A binder for this site on the Ruminococcus stage 0 sporulation protein A homolog faces a mixed chemical problem. Nonpolar side chains, which favor burial, lie among lysines and carboxylates, which need water or a polar partner. The candidate here is a 64-residue minibinder. All structures and binding effects are computed rather than measured, so they may be mistaken.

Target sequence: MIYVKKAIVVSKLNNTQALTALLKEEGFGSVVSAESSEIAKDFIENDDFDLILINTPLENETGLEFAISCSKTTIASILVIVPSKSSNDVAQMMTSKGIMVISKPISKHLFHHYLLFSECFKERMNRVVKENTKLKTQVETMKLVNRAKILLMQNLRMTESQAHHYLEKQAMNLRKSKYDVALRVLKTYEN

Starting binder: MTEEEQKEISANTFVEDYKYVDPNASKEELKKAKKVFKKLYREYLSEGGPGILFDDEDEEEEEE

Structure prediction before any mutation:
Amino acid sequence: MIYVKKAIVVSKLNNTQALTALLKEEGFGSVVSAESSEIAKDFIENDDFDLILINTPLENETGLEFAISCSKTTIASILVIVPSKSSNDVAQMMTSKGIMVISKPISKHLFHHYLLFSECFKERMNRVVKENTKLKTQVETMKLVNRAKILLMQNLRMTESQAHHYLEKQAMNLRKSKYDVALRVLKTYEN
Amino acid sequence: MTEEEQKEISANTFVEDYKYVDPNASKEELKKAKKVFKKLYREYLSEGGPGILFDDEDEEEEEE
């Protein structure tokens, strides 16, 4: 209950109030509006949003290119509102980029289900993000351990096998991670 | 300037913007994007006023 879902509405001013009301009905406790992609970029760079809703066209721009830019720079759900006759073609183009597309007039029932689907997708992606973060940490640890082995070989005349065993034994004996033990070796010898 | 000339200029601008935000887009993807934009351009021009944002039938079902 302390988590507040955040959305940004990117739309010409005449539709902003109605879209804001829709998002509040869907449980977004914080809704910000922007009338251009430039203003929206400013908000997105300074805050984390759960949803970016883009009502096309914007003033002097479609907003589709902005949606693509957002898909590359944020993990927010991205939903683009387009005219009905073009919606299937736009959706085919946007699906490969992870961008949801809905046509005007907006079915509130369908909109609700799009948001439910996006939440299901987010839960699956959270598992992937956790695994990626773990792998990045493992790579960082491997890099530090390899540097520490080199320093032990150079400064204490150890073989690679001896340096490897030393670090494992120190981690076990001190009840510390290999990362922490490698850091201690680096601090001792690397200056 | 004719509508077709304006549509072509706008489509080329859209393709340039597309390339800027997605530099790895293939030539085939850009060609498809240009075709989709031209269709979309005519629909944007024909919208005129604000149009109907929401489907009235959904609102009737939610009110009990």

Round 1 tests L53N. Looking at this edit, the predicted binding verdict is unfavorable. The binder's L53, in a loop, rests against target N15, L19 and I106 and shares a backbone hydrogen bond with I106. With asparagine, no reliable bound arrangement emerges. The backbone could still make that bond, so the likely cost is a polar amide replacing a leucine suited to nonpolar neighbors.

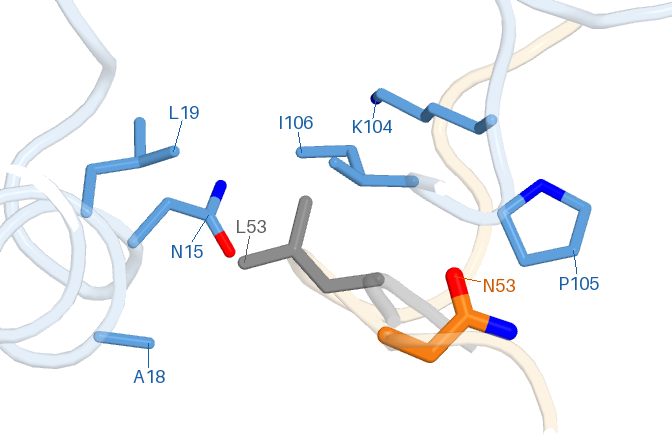
L53N beside target N15, L19 and I106, with the old side chain gray, the new one orange and target residues blue. Each close-up shows one of several predicted models, with close polar atoms joined by dashes; the text follows the consensus of the predictions, so the two can differ.

Round 2 combines F14Y, Y18R and E43A, which together are a large predicted loss for binding. In the binder's first helix, F14 lies against target T62 and L64, and Y18 against I68 and K97. In its second helix, E43 hydrogen-bonds to the target backbone from S84 to S86. Alanine cannot make those bonds, and arginine may repel K97, but the variant has no dependable pose and the blame cannot be divided.

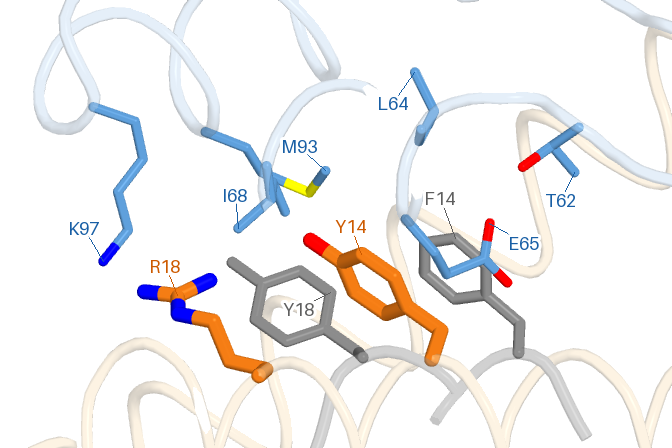
F14Y and Y18R near target T62, L64, I68 and K97.

Round 3 builds F14L, K39E and L40I into the best design so far. Toward the target, this variant is predicted to be much the weaker binder. On the binder's second helix, K39 forms a salt bridge with target D89, while L40 meets P83, S86 and V90. The edits reverse a charge, add a β-branched residue less suited to a helix, and remove the F14 ring. Any could contribute, and the new contacts are uncertain.

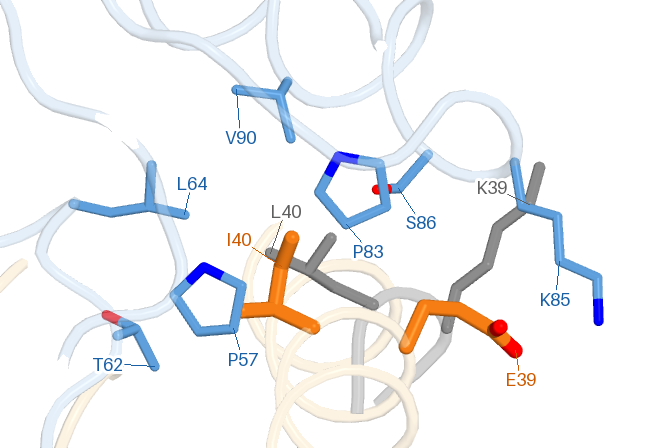
L40I and K39E near target P83, S86 and V90.

In round 4, the Y18H and E47R variant is predicted to be a far weaker binder than the best design so far. The binder's loop residue E47 pairs with target K104, so arginine would turn attraction into repulsion. Histidine also offers I68 a smaller, more polar ring than Y18 does. Both explanations are inferences, since the variant finds no convincing placement.

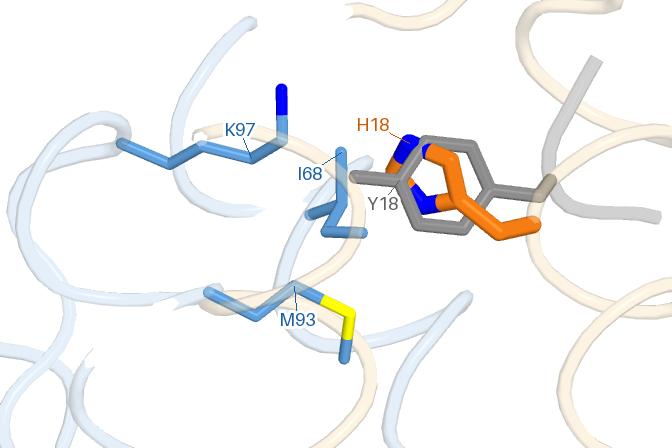
Y18H laid onto the earlier design's pose, near target I68, M93 and K97.

Think of round 5's Y44E as a predicted downgrade to binding. Y44, on the binder's second helix, covers target T56, P57, T62 and P83 and hydrogen-bonds to T56. The glutamate variant cannot be placed with confidence. Proline rings and threonine methyl groups do little to compensate a buried charge, which probably explains the result.

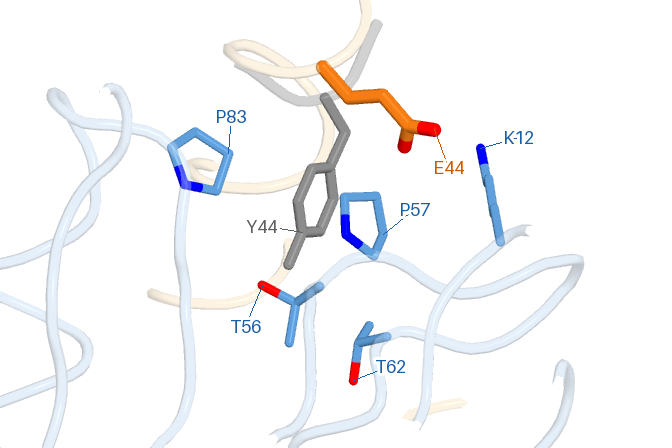
Y44E near target T56, P57, T62 and P83.

Looking at F14L with E29V in round 6, the computed binding verdict is strongly unfavorable. Valine cannot keep the salt bridge from the binder's second-helix E29 to target K97, and leucine offers T62 and L64 less surface than phenylalanine. The bound arrangement becomes uncertain, and either edit could be responsible.

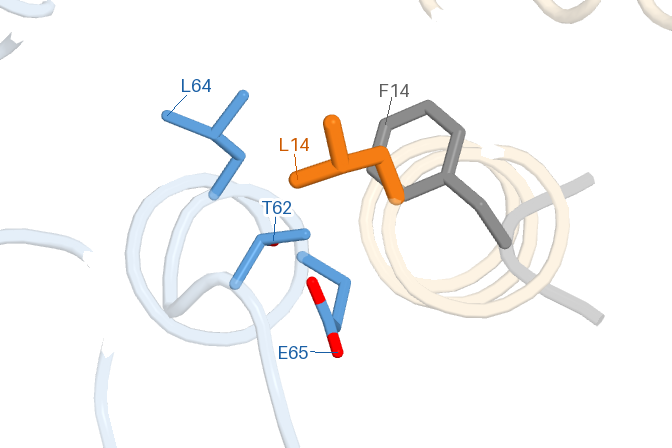
F14L laid onto the earlier design's pose, near target T62, L64 and E65.

Round 7's F14Y, E43W and D58H are together a predicted loss for binding. D58, in the binder's third helix, hydrogen-bonds to the backbone of target K108. Like E43, it offers a carboxylate, a good partner for backbone NH groups. Both are replaced by rings while F14 gains a hydroxyl. No trustworthy pose remains to show which change matters.

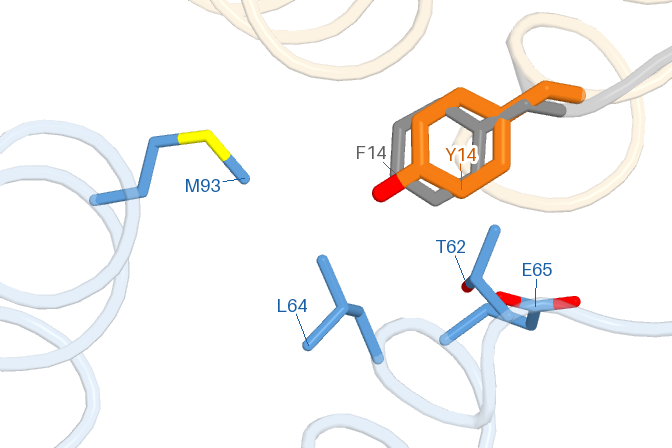
F14Y near target T62, L64, E65 and M93.

Round 8 makes T13S in the best design so far, still the starting binder. The variant is predicted to be the stronger binder and is carried forward. Neither residue at this first-helix position touches the target consistently, so contacts do not explain the gain. Serine generally suits a helix somewhat better than β-branched threonine, so an indirect effect is possible.

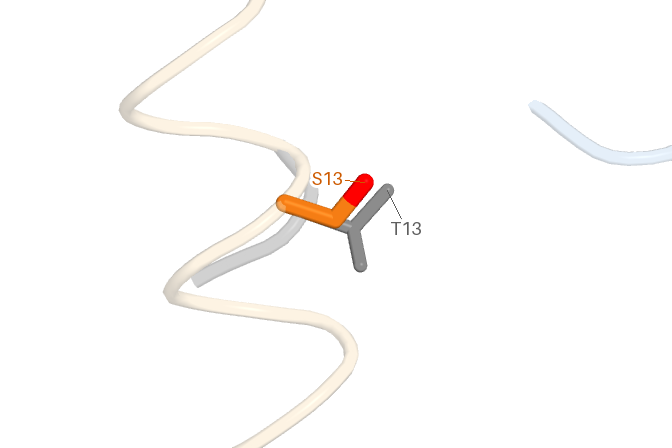
T13S, with no target residue close enough to be drawn.

In round 9, the L40A and E59L variant is predicted to bind more strongly than the best design so far, and both edits are kept. The binder's L40 now rests on target P83, whereas A40 only grazes T62, L64 and V90. Position 59, in the third helix, has no lasting contact before or after.

The binder also shifts. Its F14 leaves target T62 and gains I68, M93 and M94, while its D17 loses contact with the like-charged E65. A smaller residue at position 40 may let the helices settle differently, although neither edit is tested alone.

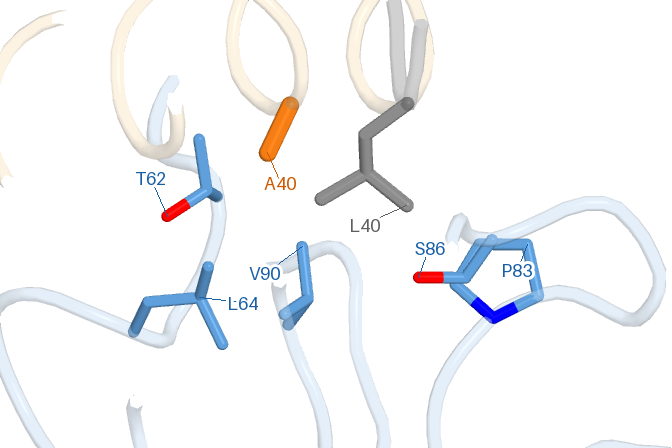
L40A near target T62, L64, P83 and V90.

Think of E62L, in round 10, as a large downgrade to predicted binding. The binder's E62, in the third helix, has no persistent target contact in the best design so far, yet leucine there leaves the pose unresolved. The contacts offer no explanation.

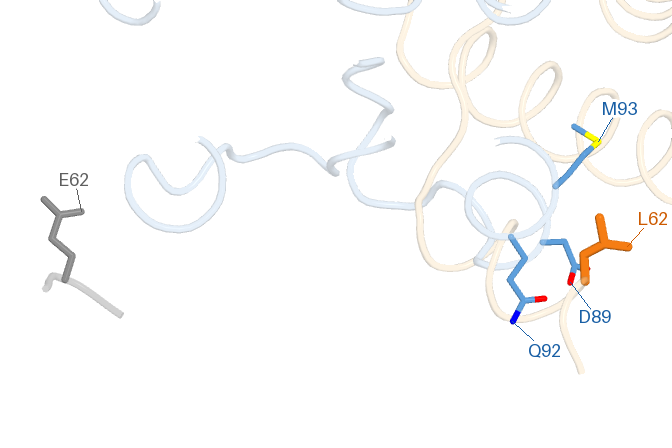
E62L laid onto the earlier design's pose, near target D89, Q92 and M93.

Looking at round 11's F37Q and K39L, the predicted binding verdict is strongly unfavorable. F37, on the binder's second helix, sits against target T62, L64 and E65, while K39 now just brushes S87. Glutamine would put a polar group where a ring covers L64, and leucine removes a positive charge. With no credible pose for the variant, their effects cannot be separated.

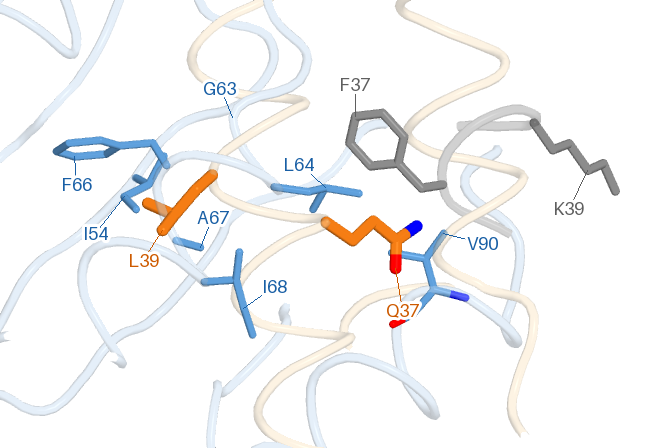
F37Q and K39L laid onto the earlier design's pose, near target L64, I68 and V90.

Round 12 tests K39E alone, and it is a large predicted loss for binding. The lysine's slight contact with target S87 hardly explains why the variant loses a well-defined pose. Its earlier pairing with target D89 is a better clue, since glutamate could be repelled there. This edit may therefore have contributed in round 3.

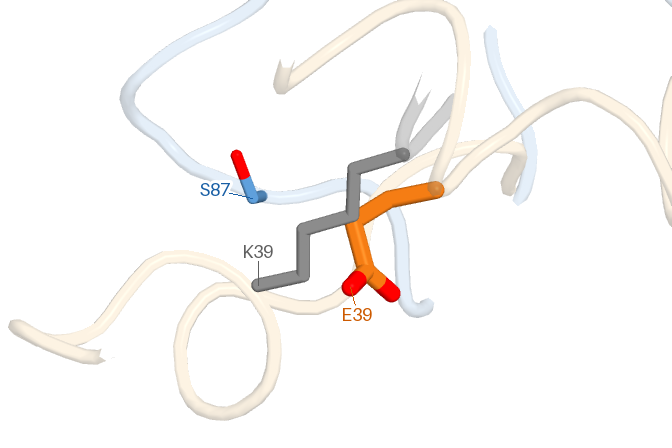
K39E laid onto the earlier design's pose, near target S87.

Round 13 builds D17T, F37Q and E62L into the best design so far, giving what is predicted to be much the weaker binder, with no secure placement. Threonine cannot keep the salt bridge that the binder's first-helix D17 now makes with target K72, and the F37 ring is lost again. However, E62L is heavily penalized alone, so this round says little about the other edits.

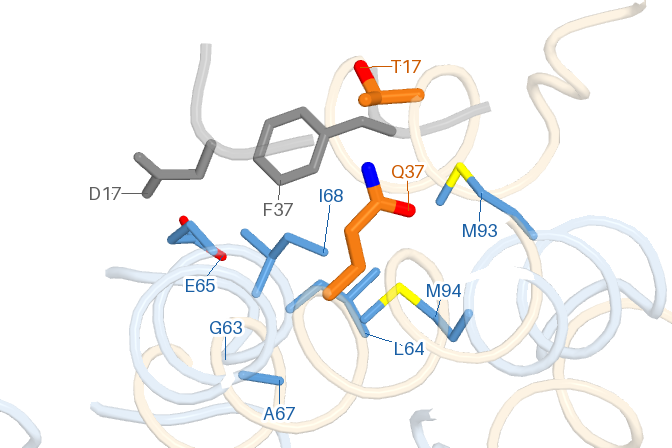
D17T and F37Q laid onto the earlier design's pose, near target L64, E65 and I68.

In round 14, the D17E, Y44M and I52G variant is predicted to be a stronger binder than the best design so far, and all three edits are carried forward. The binder's D17 contacts target I68 and K72, whereas the longer E17 hydrogen-bonds to S69, despite lying near the like-charged E65. M44 keeps tyrosine's contacts with target T56, T62, L64 and P83, adds P57, and gives up V82 and the hydrogen bond to S86. Set beside Y44E, this suggests the patch needs nonpolar bulk but not necessarily a ring. In the loop, I52 only skims target K104 and P105, and G52 still skims P105.

Elsewhere, the binder's S13 gains a hydrogen bond to target E65, K39 regains its salt bridge with D89, and E43 meets P83. A few contacts lapse, including binder F14 with target M94. The credit belongs to the edits as a group.

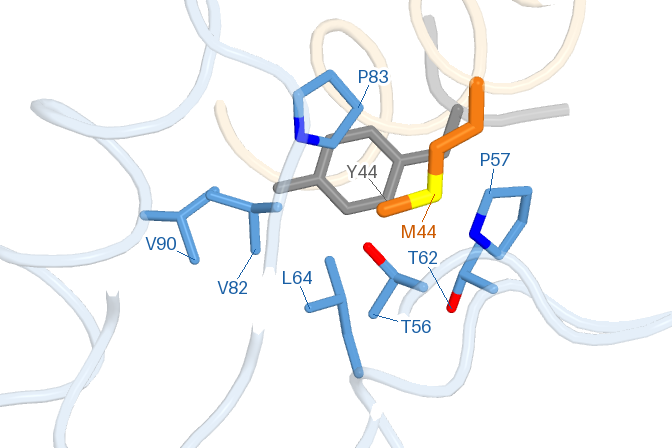
Y44M near target T56, P57, T62, L64 and P83.

Think of round 15's F14L and E43Y as a large predicted downgrade to binding. The binder's F14 now spans target L64, E65, I68 and M93, a surface leucine may fill less well. Tyrosine is unlikely to reproduce E43's hydrogen bonds to the K85 and S86 backbone. The variant has no reliable pose, and neither edit is isolated.

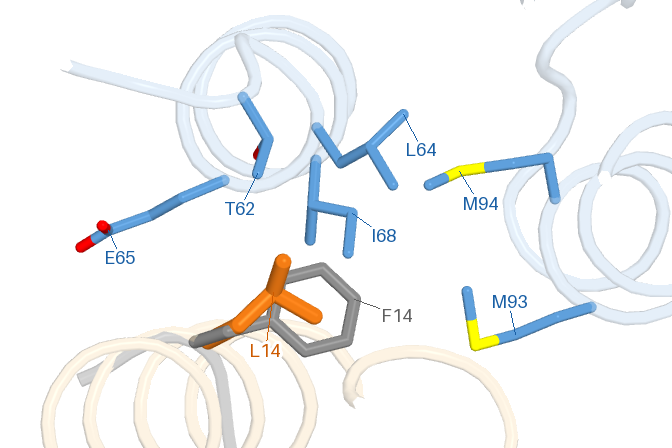
F14L near target L64, E65, I68 and M93.

The best design overall comes from round 14 and carries T13S, D17E, L40A, Y44M, I52G and E59L. It is predicted to bind far better than the start, with a confidently modelled interface.

Final binder: MTEEEQKEISANSFVEEYKYVDPNASKEELKKAKKVFKKAYREMLSEGGPGGLFDDEDLEEEEE

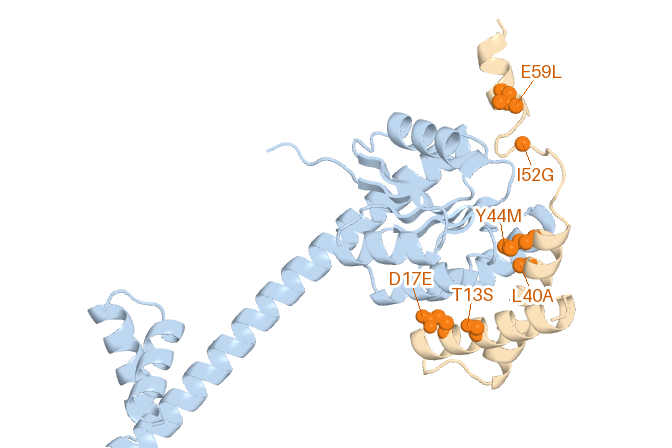
The whole final complex, with the target pale blue, the binder pale orange and side chains that differ from the start as orange spheres.

The predictions favor a nonpolar center: binder F14 and F37 over target L64, V36 against V90 and M93, and a sizable uncharged residue at 44 over P57 and P83. Small side chains are accepted at binder positions 13, 40 and 52. In the loop, binder L53 and F54 cover target L19 and L22, while the backbone of L53 and D55 pairs with I106.

Around this center, the models favor matched polar partners. Binder K39 meets target D89, D22 and E29 meet K97 alongside Y18, and E47 meets K104. The binder's E43 and D58 hydrogen-bond to target backbone, and its S13 and E17 to E65 and S69.

The clearest things to avoid, each penalized alone in the predictions, are glutamate at binder position 39 or 44, asparagine at 53 and leucine at 62. Keeping F14, Y18, F37 and E43 also looks prudent, although their replacements are only ever tested alongside other edits.